Designing a nanobody against a blue light sensor protein

The target is a blue light sensor protein from Comamonadaceae, possibly one domain of it: MNNEVLSQFAYHSTLAGGHGATCVGAIIKAARAFNATHGITGVLLFDGERFCQYIEGAPGALDTLVRRIRRDARHKDVVTLLHEPLYGGRRYPSWSMAFSDVDEDAIIGQMMASTPHAALALLKDRHLTLDIG

The starting nanobody, numbered sequentially like the target: QVQLQESGGGLVQAGGSLRLSCAASERAENILFMGWFRQAPGREREFLAQINWKSGRTYYAESVKDRTTISRDNAKNTVYLEMNNLNADDTGIYFCAALINVPGRRYDVDDYWGQGTQVTVSS

Modelled complex:
């Protein structure tokens, strides 16, 4: 039995037109620091044009982060895939990210063409196959 | 440390063209994107163009796409910006930028920026 009270959130979005992929490094550094401090775990994919992220954590911290994500002008067309309580404990031991070149792997495009639950399955499966550590 | 070195700036006549280059001190396999930004006096930095290093796919800001070309030379780790039909609004500092995957770590990327090169458009 897991006594930790958790929420989970997943979305995909598009990098805003006034920003290039070369601005993403700073975004990643800030996200890594915030998530480590606030106990947010999960995974972020970036393919050069689009983001997809799954995050989990305590409801208060997660809801704060969700509001920041929705207001962040550096991306647009935010589509919620999942925003629910999480039962059975965390799925990820930390927060990590991966680059998935859109020209070699169309996973985020496939996710955008899928139902939310199918998109989540693709994300979870892809993260496991991308982990090289 | 990754270093980006811009060149090709200077004074250009209105209606003329600029051709900038930027060489990266990083191995090509670690470069994800290279691109160009500019900053006019008193304004925020503005995205112009970028290129996916492996595929060669190009991306342009709508405001300049009709007169701008980005290209690369993989052997020299160099990105180029060509912009035609210049006017006074194109005056500013032009920055090269790169998104780099840290060697051997898929989960660690950084962005790097050049010092910038001044372009001044005279009438």
């Amino acid at each position: 039995m897991n006594n930790e009270v958790l929420s989970q959130f997943a979305y995909h979005s598009t990098l805003a037109g006034g920003h290039g992929a070369t601005c993403v490094g700073a975004i990643i550094k800030a996200a890594r620091a915030f998530n480590a401090t606030h106990g947010i775990t999960g995974v972020l994919l970036f393919d050069g044009e689009r983001f997809c992220q799954y995050i989990e954590g305590a409801p208060g911290a997660l809801d704060t982060l969700v509001r920041r994500i929705r207001r962040d002008a550096r991306h647009k067309d935010v589509v919620t895939l999942l925003h629910e309580p999480l039962y059975g404990g965390r799925r990820y031991p930390s927060w990590s990210m991966a680059f998935s070149d859109v020209d070699e792997d169309a996973i985020i495009g496939q996710m955008m063409a899928s139902t939310p639950h199918a998109a989540l399955a693709l994300l979870k499966d892809r993260h496991l196959t991308l982990d090289i550590g | 440390q990754v270093q980006l070195q811009e060149s090709g700036g200077g004074l250009v006549q209105a209606g003329g063209s600029l051709r900038l280059s930027c060489a990266a001190s990083e191995r090509a396999e670690n470069i994800l994107f290279m691109g160009w930004f500019r900053q006019a006096p008193g304004r925020e930095r503005e995205f112009l163009a970028q290129i996916n290093w492996k595929s060669g796919r190009t991306y342009y800001a709508e405001s300049v796409k009709d007169r701008t070309t980005i290209s690369r030379d993989n052997a020299k780790n160099t990105v180029y910006l060509e912009m035609n039909n210049l006017n006074a609004d194109d005056t500013g500092i032009y920055f090269c930028a790169a998104l780099i995957n840290v060697p051997g770590r898929r989960y660690d990327v950084d962005d790097y920026w050049g010092q910038g090169t001044q372009v001044t458009v005279s009438s």

Nothing here was measured; every structure and every effect on binding is a prediction.

Round 1. Does p.Tyr107Phe, in the binder's CDR3, bind worse than the starting design?

Prediction: no, it binds better and becomes the template, the design on which further mutations are made. Tyr107 packs against target Met97, Ala98 and Asp131, and its backbone hydrogen-bonds to Arg32. Phe107 gives up that bond and trades Asp131 for Leu130, so a ring without a hydroxyl may suit these more nonpolar neighbours.

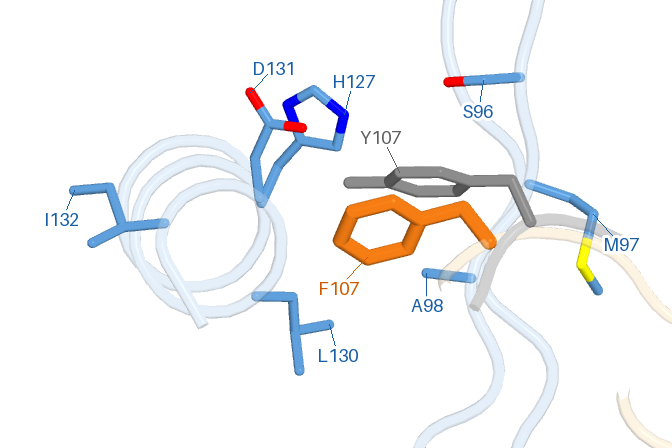
The p.Tyr107Phe site, with the old side chain gray, the new one orange, and target residues including Met97, Ala98 and Leu130 blue. Here and below, any dashes link polar atoms that lie close in one sampled model; the discussion ignores those that don't recur across predictions.

Round 2. Is p.Asn101Arg, also in CDR3, positive, negative or null for affinity?

Prediction: null, most likely, so the template stays. Asn101 has no lasting contact, and arginine only grazes target Phe99. Binder Arg105 also comes near the like-charged target Arg32. The added charge apparently finds no partner.

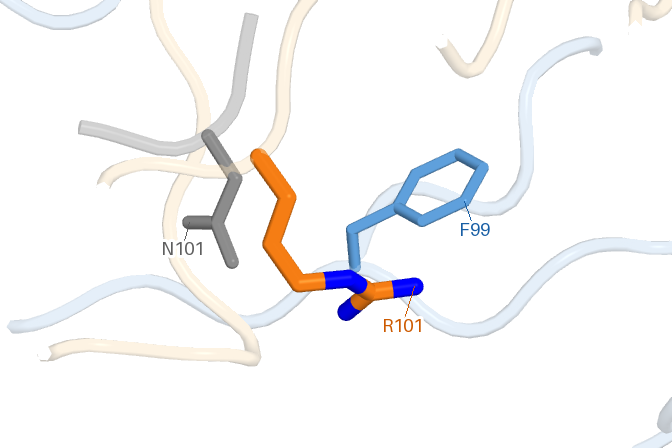
The p.Asn101Arg site beside target Phe99.

Round 3. Is binding lost with p.Tyr59Glu + p.Asp110Phe?

Prediction: yes, it declines sharply, and the pair is dropped. In CDR2, Tyr59 packs against and hydrogen-bonds to target Glu49, whereas glutamate, which could repel that acid, merely brushes Gly18. In CDR3, Phe110 cannot keep the aspartate's salt bridge to target Lys29 and scarcely reaches Gly25. Binder Asn52 and Ser55 also lose contacts with target Asp103. Either mutation could be responsible.

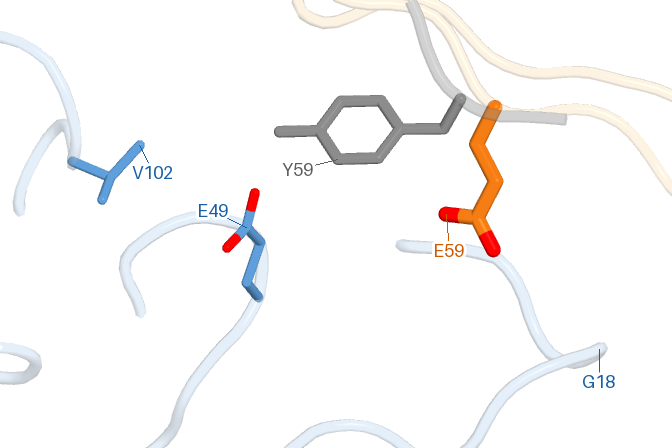
The p.Tyr59Glu site with target Gly18, Glu49 and Val102.

Round 4. Does p.Lys54Arg + p.Pro103Arg make a weaker binder than the template?

Prediction: no, a stronger one, and both mutations carry forward. Arg54 in CDR2 keeps the lysine's salt bridge to target Glu104, though not its packing. Binder position 103, in CDR3, has no stable contact before or after. The contacts do not explain the gain, and neither mutation can be credited alone.

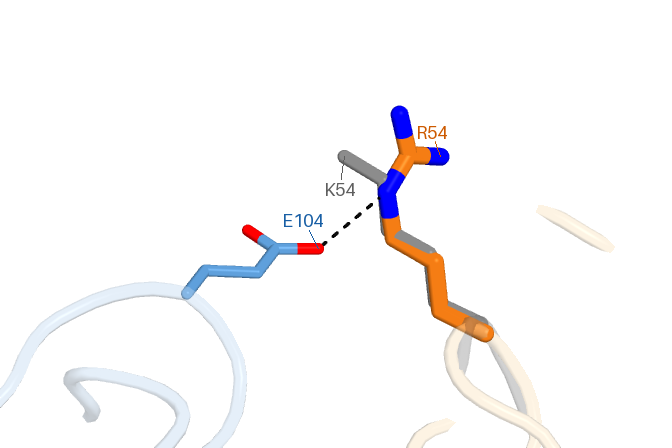
The p.Lys54Arg site with target Glu104.

Round 5. How does p.Arg54Thr rate for affinity: positive, negative or null?

Prediction: negative, most likely, and Arg54 stays. Short, neutral threonine loses the salt bridge to target Glu104 and makes no lasting contact in its place. Binder Phe107 picks up packing against target Asp131, apparently too little to compensate.

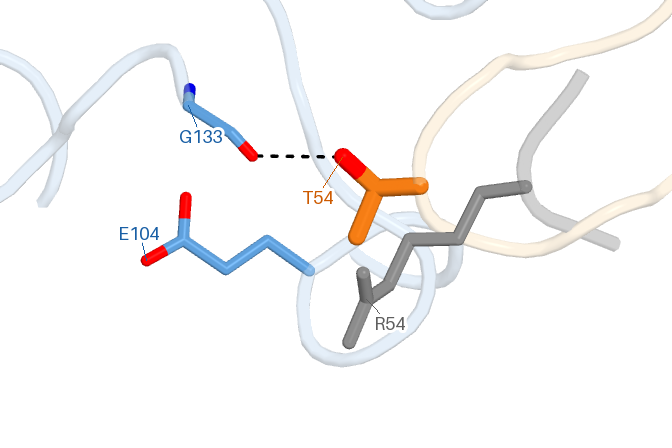
The p.Arg54Thr site with target Glu104 and Gly133.

Round 6. Does p.Val109Ser, in CDR3, cost any binding?

Prediction: yes, binding declines, so the template keeps valine. Val109 rests against target Ile28 and Met97. Serine instead packs against Thr22 and hydrogen-bonds to its backbone, while binder Asp110 loses its salt bridge to target Lys29. One new hydrogen bond seems a poor exchange for hydrophobic contact and a charge pair.

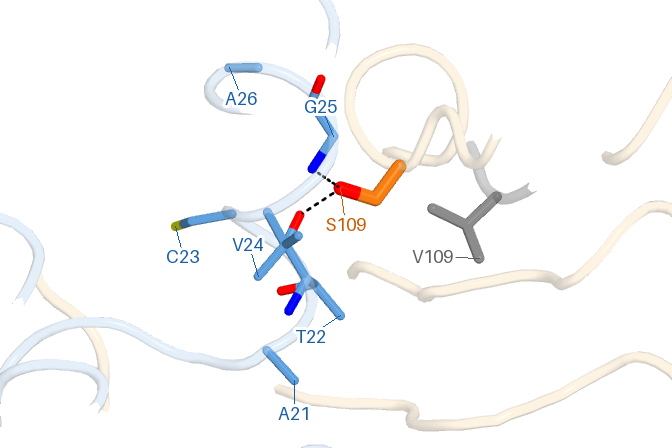
The p.Val109Ser site along target Ala21 to Ala26, with the old binder laid onto the new pose.

Round 7. Is the p.Phe107Tyr + p.Val109Ile variant worse at binding than the template?

Prediction: no, they are comparable, and the template is unchanged. Phe107 lies against target Met97, Ala98 and Phe99; tyrosine moves to Ile132 and Gly133 and regains the backbone hydrogen bond to Arg32. Ile109 keeps target Met97 but loses Ile28. Both positions may tolerate close substitutes, or their effects may cancel.

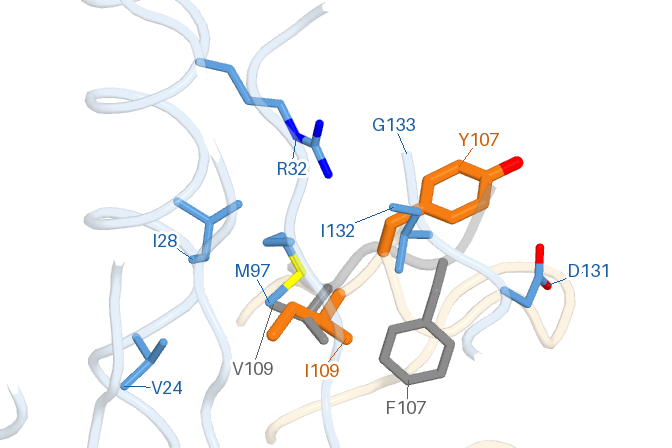
The p.Phe107Tyr + p.Val109Ile sites with target Ile28, Arg32, Met97, Ile132 and Gly133.

Round 8. Would you rate p.Tyr59Trp + p.Asp108Asn positive, negative or null for affinity?

Prediction: negative, most likely, and neither is kept. Trp59 still packs against target Glu49 but lacks the tyrosine's hydrogen bond. In CDR3, Asp108 forms a salt bridge with target Arg32, which neutral asparagine hardly touches. Each mutation removes a polar link, so both may contribute.

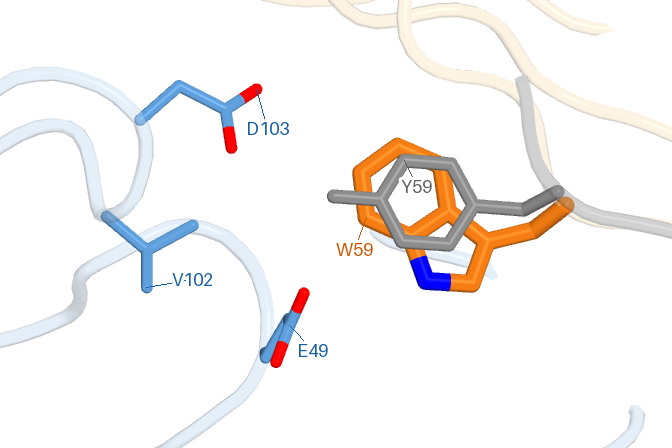
The p.Tyr59Trp site with target Glu49, Val102 and Asp103.

Round 9. Is binding lost with p.Ala28Ser + p.Phe107Tyr?

Prediction: no, it is gained, and this becomes the template. Binder position 28, in CDR1, makes no stable contact as either residue. Tyr107 keeps target Ala98, exchanges Met97 for Leu130, and now meets Phe99 through a backbone-to-backbone hydrogen bond. Binder Val109 gains packing against Phe99, while Arg57 loses packing against target Asp103. CDR3 may sit better on this strand, but given rounds 1 and 7, tyrosine alone cannot take the credit.

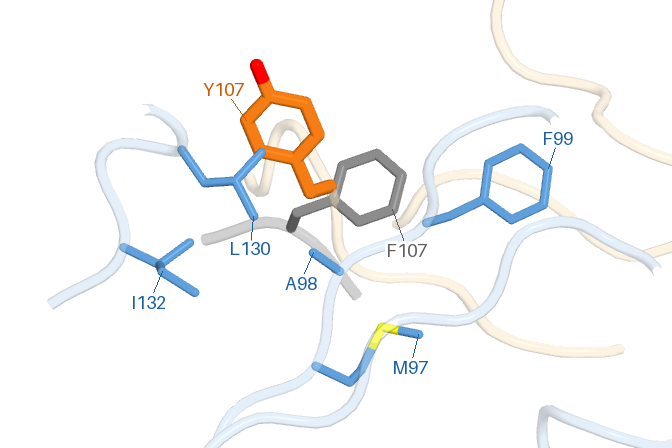
The p.Phe107Tyr site with target Met97, Ala98, Phe99 and Leu130.

Round 10. Does p.Leu99Ser + p.Asp110Trp bind worse than the template?

Prediction: yes, far worse, and the pair is set aside. In the template's CDR3, Leu99 covers target Ala21 and Thr22, and Asp110 pairs with Lys29. Serine offers little nonpolar surface and tryptophan no charge. The variant cannot be placed reliably on the target, so its contacts are unknown.

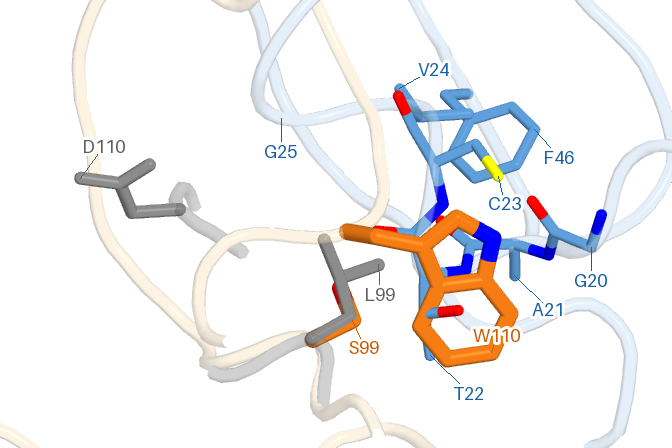
The p.Leu99Ser + p.Asp110Trp variant laid onto the earlier design's pose, with target Gly20 to Gly25 and Phe46.

Round 11. For affinity, is p.Arg54Asn + p.Leu99Lys positive, negative or null?

Prediction: strongly negative, most likely, so the template stands. Again no trustworthy binding arrangement emerges. Asn54 lacks the charge that pairs with target Glu104, and Lys99 would bring a charge to where leucine packs against Ala21 and Thr22. Both variants lacking binder Leu99 fare very badly, which suggests that it matters, although it never changes alone.

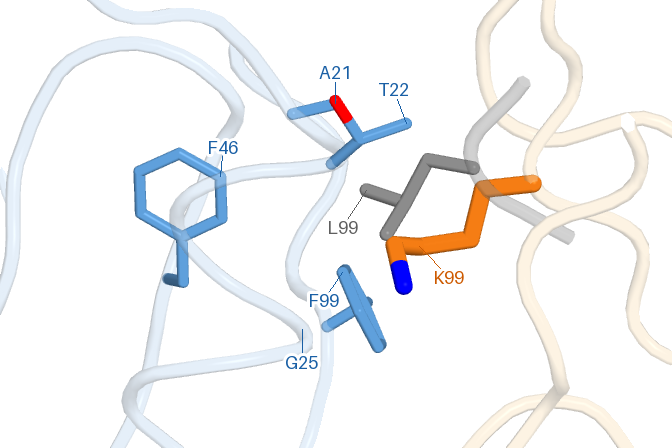
The p.Leu99Lys site with target Ala21, Thr22 and Phe46.

Round 12. Does binding suffer with p.Arg54Leu?

Prediction: yes, it declines, and arginine is retained. Leucine packs against target Glu104 but cannot form the salt bridge, and framework Trp113 loses contact with target Cys23. Together with the threonine result, this suggests that position 54 needs positive charge more than bulk.

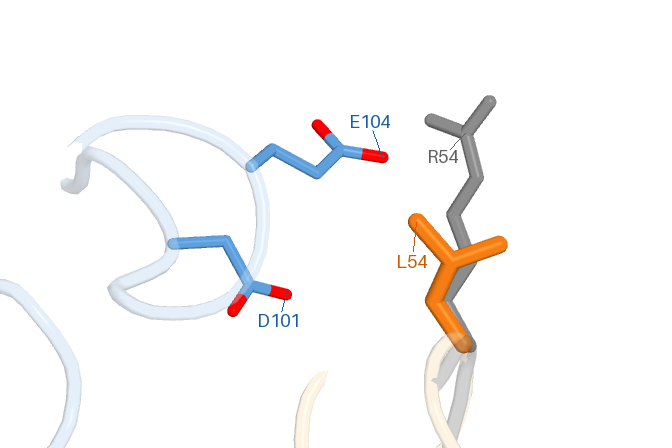
The p.Arg54Leu site with target Asp101 and Glu104.

Round 13. Is p.Asn52Arg, in CDR2, a weaker binder than the template?

Prediction: yes, much weaker, so Asn52 remains. Asparagine hydrogen-bonds to target Asp101 and Asp103; arginine forms a salt bridge with Asp131 instead. Binder Ser55 loses its hold on Asp103, and framework Phe37 leaves target Cys23. Even beside acidic residues, a long cation seems to disrupt a network that a small amide fits.

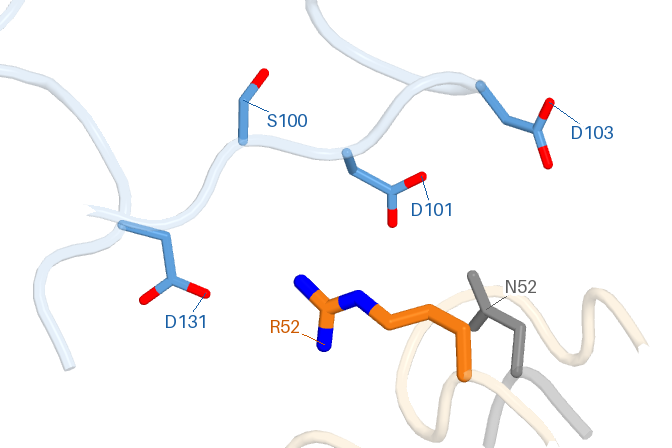
The p.Asn52Arg site with target Asp101, Asp103 and Asp131.

Round 14. Should p.Gln50Ile, also in CDR2, be rated positive, negative or null for affinity?

Prediction: strongly negative, most likely, and it is not kept. Gln50 packs against target Gly20 and hydrogen-bonds to the backbone of Ala21. The branched, nonpolar isoleucine side chain cannot make that bond, a plausible reason why this variant has no dependable modelled position on the target.

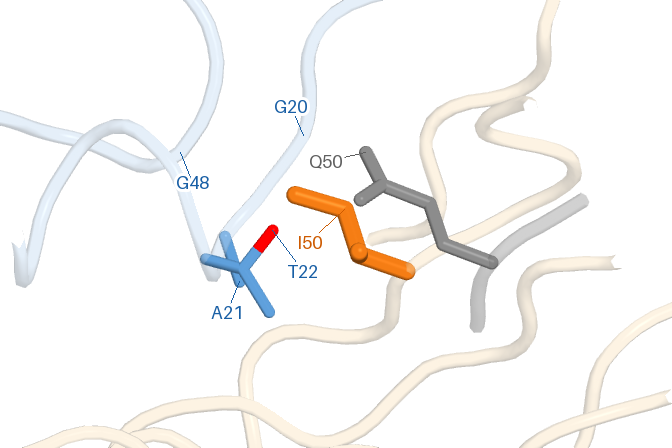
The p.Gln50Ile site with target Gly20, Ala21, Thr22 and Gly48.

Round 15. Is binding lost with p.Arg54Lys + p.Asp111Met?

Prediction: yes, it falls steeply, leaving the template as it is. Lys54 preserves the salt bridge to target Glu104, so suspicion falls mainly on CDR3. There Asp111 touches target Gly25 and hydrogen-bonds to the backbone of Ala26, whereas methionine only packs, against Thr22, Cys23 and Gly25. Binder Gln50 gains a hydrogen bond to the Thr22 backbone, but Ala97, Leu99 and Tyr107 each lose a packing contact.

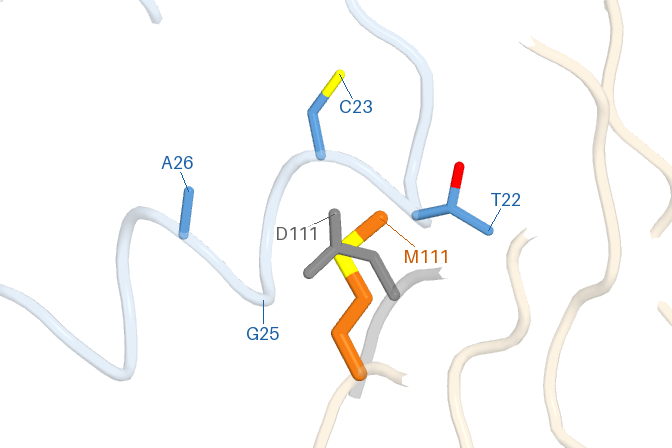
The p.Asp111Met site with target Thr22, Cys23, Gly25 and Ala26.

Round 16. Does p.Arg57His + p.Arg106Met bind worse than the template?

Prediction: yes, far worse, and neither is adopted. In CDR2, Arg57 forms a salt bridge with target Asp103, while histidine packs against Val102. In CDR3, Arg106 only skims target Leu130 and Asp131, while methionine packs against Ile28 and Phe99. Binder Gln50 and Tyr59 gain hydrogen bonds to the target backbone at Gly48 and Asp47, but Asn52 and Arg54 lose their links to Asp101, Asp103 and Glu104. Releasing that acidic loop probably outweighs the new contacts, whichever mutation causes it.

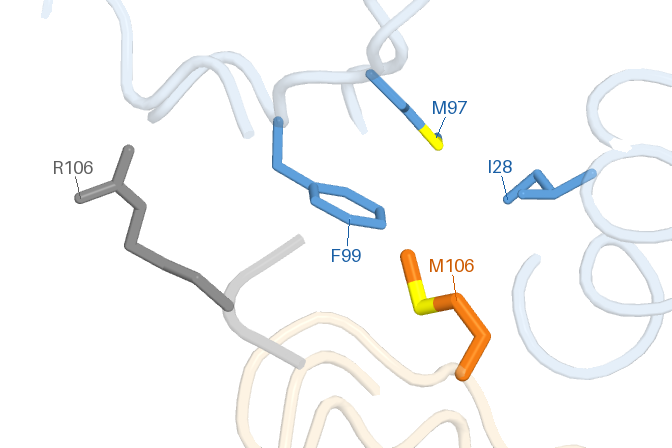
The p.Arg106Met site with target Ile28, Met97 and Phe99, with the old binder laid onto the new pose.

The best design is the round 9 template, predicted to bind far better than the start, with a confidently modelled interface. It carries p.Ala28Ser + p.Lys54Arg + p.Pro103Arg, with position 107 back at tyrosine.

Its sequence is: QVQLQESGGGLVQAGGSLRLSCAASERSENILFMGWFRQAPGREREFLAQINWRSGRTYYAESVKDRTTISRDNAKNTVYLEMNNLNADDTGIYFCAALINVRGRRYDVDDYWGQGTQVTVSS

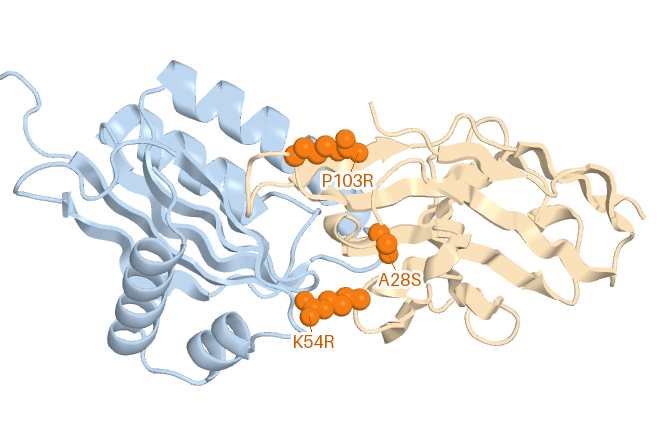
The final complex, with the target pale blue, the binder pale orange, and side chains that differ from the start as orange spheres.

What does this target want from a binder? At its acidic loop, from Asp101 to Glu104, the predictions favor positive charge at binder position 54 and probably 57, with small hydrogen-bonding side chains at Asn52 and Ser55. Along the helix from target Ala21 to Arg32, they favor Gln50 and probably Asp111 for bonds to the backbone, nonpolar Leu99, and acids at binder 108 and 110 facing Arg32 and Lys29. Binder Tyr59 appears to suit target Glu49.

Around target Met97 to Phe99, they favor an aromatic ring at binder 107 and a branched hydrophobic side chain at 109. Binder Leu32, Phe33, Phe37, Phe47 and Trp113 supply further packing, though none was varied.

The predictions weigh against a neutral residue at binder 54, arginine at 52, isoleucine at 50 and serine at 109. With less certainty, because those mutations came in pairs, they also disfavor polar residues at 99 and bulky hydrophobic replacements for the aspartates at 110 and 111.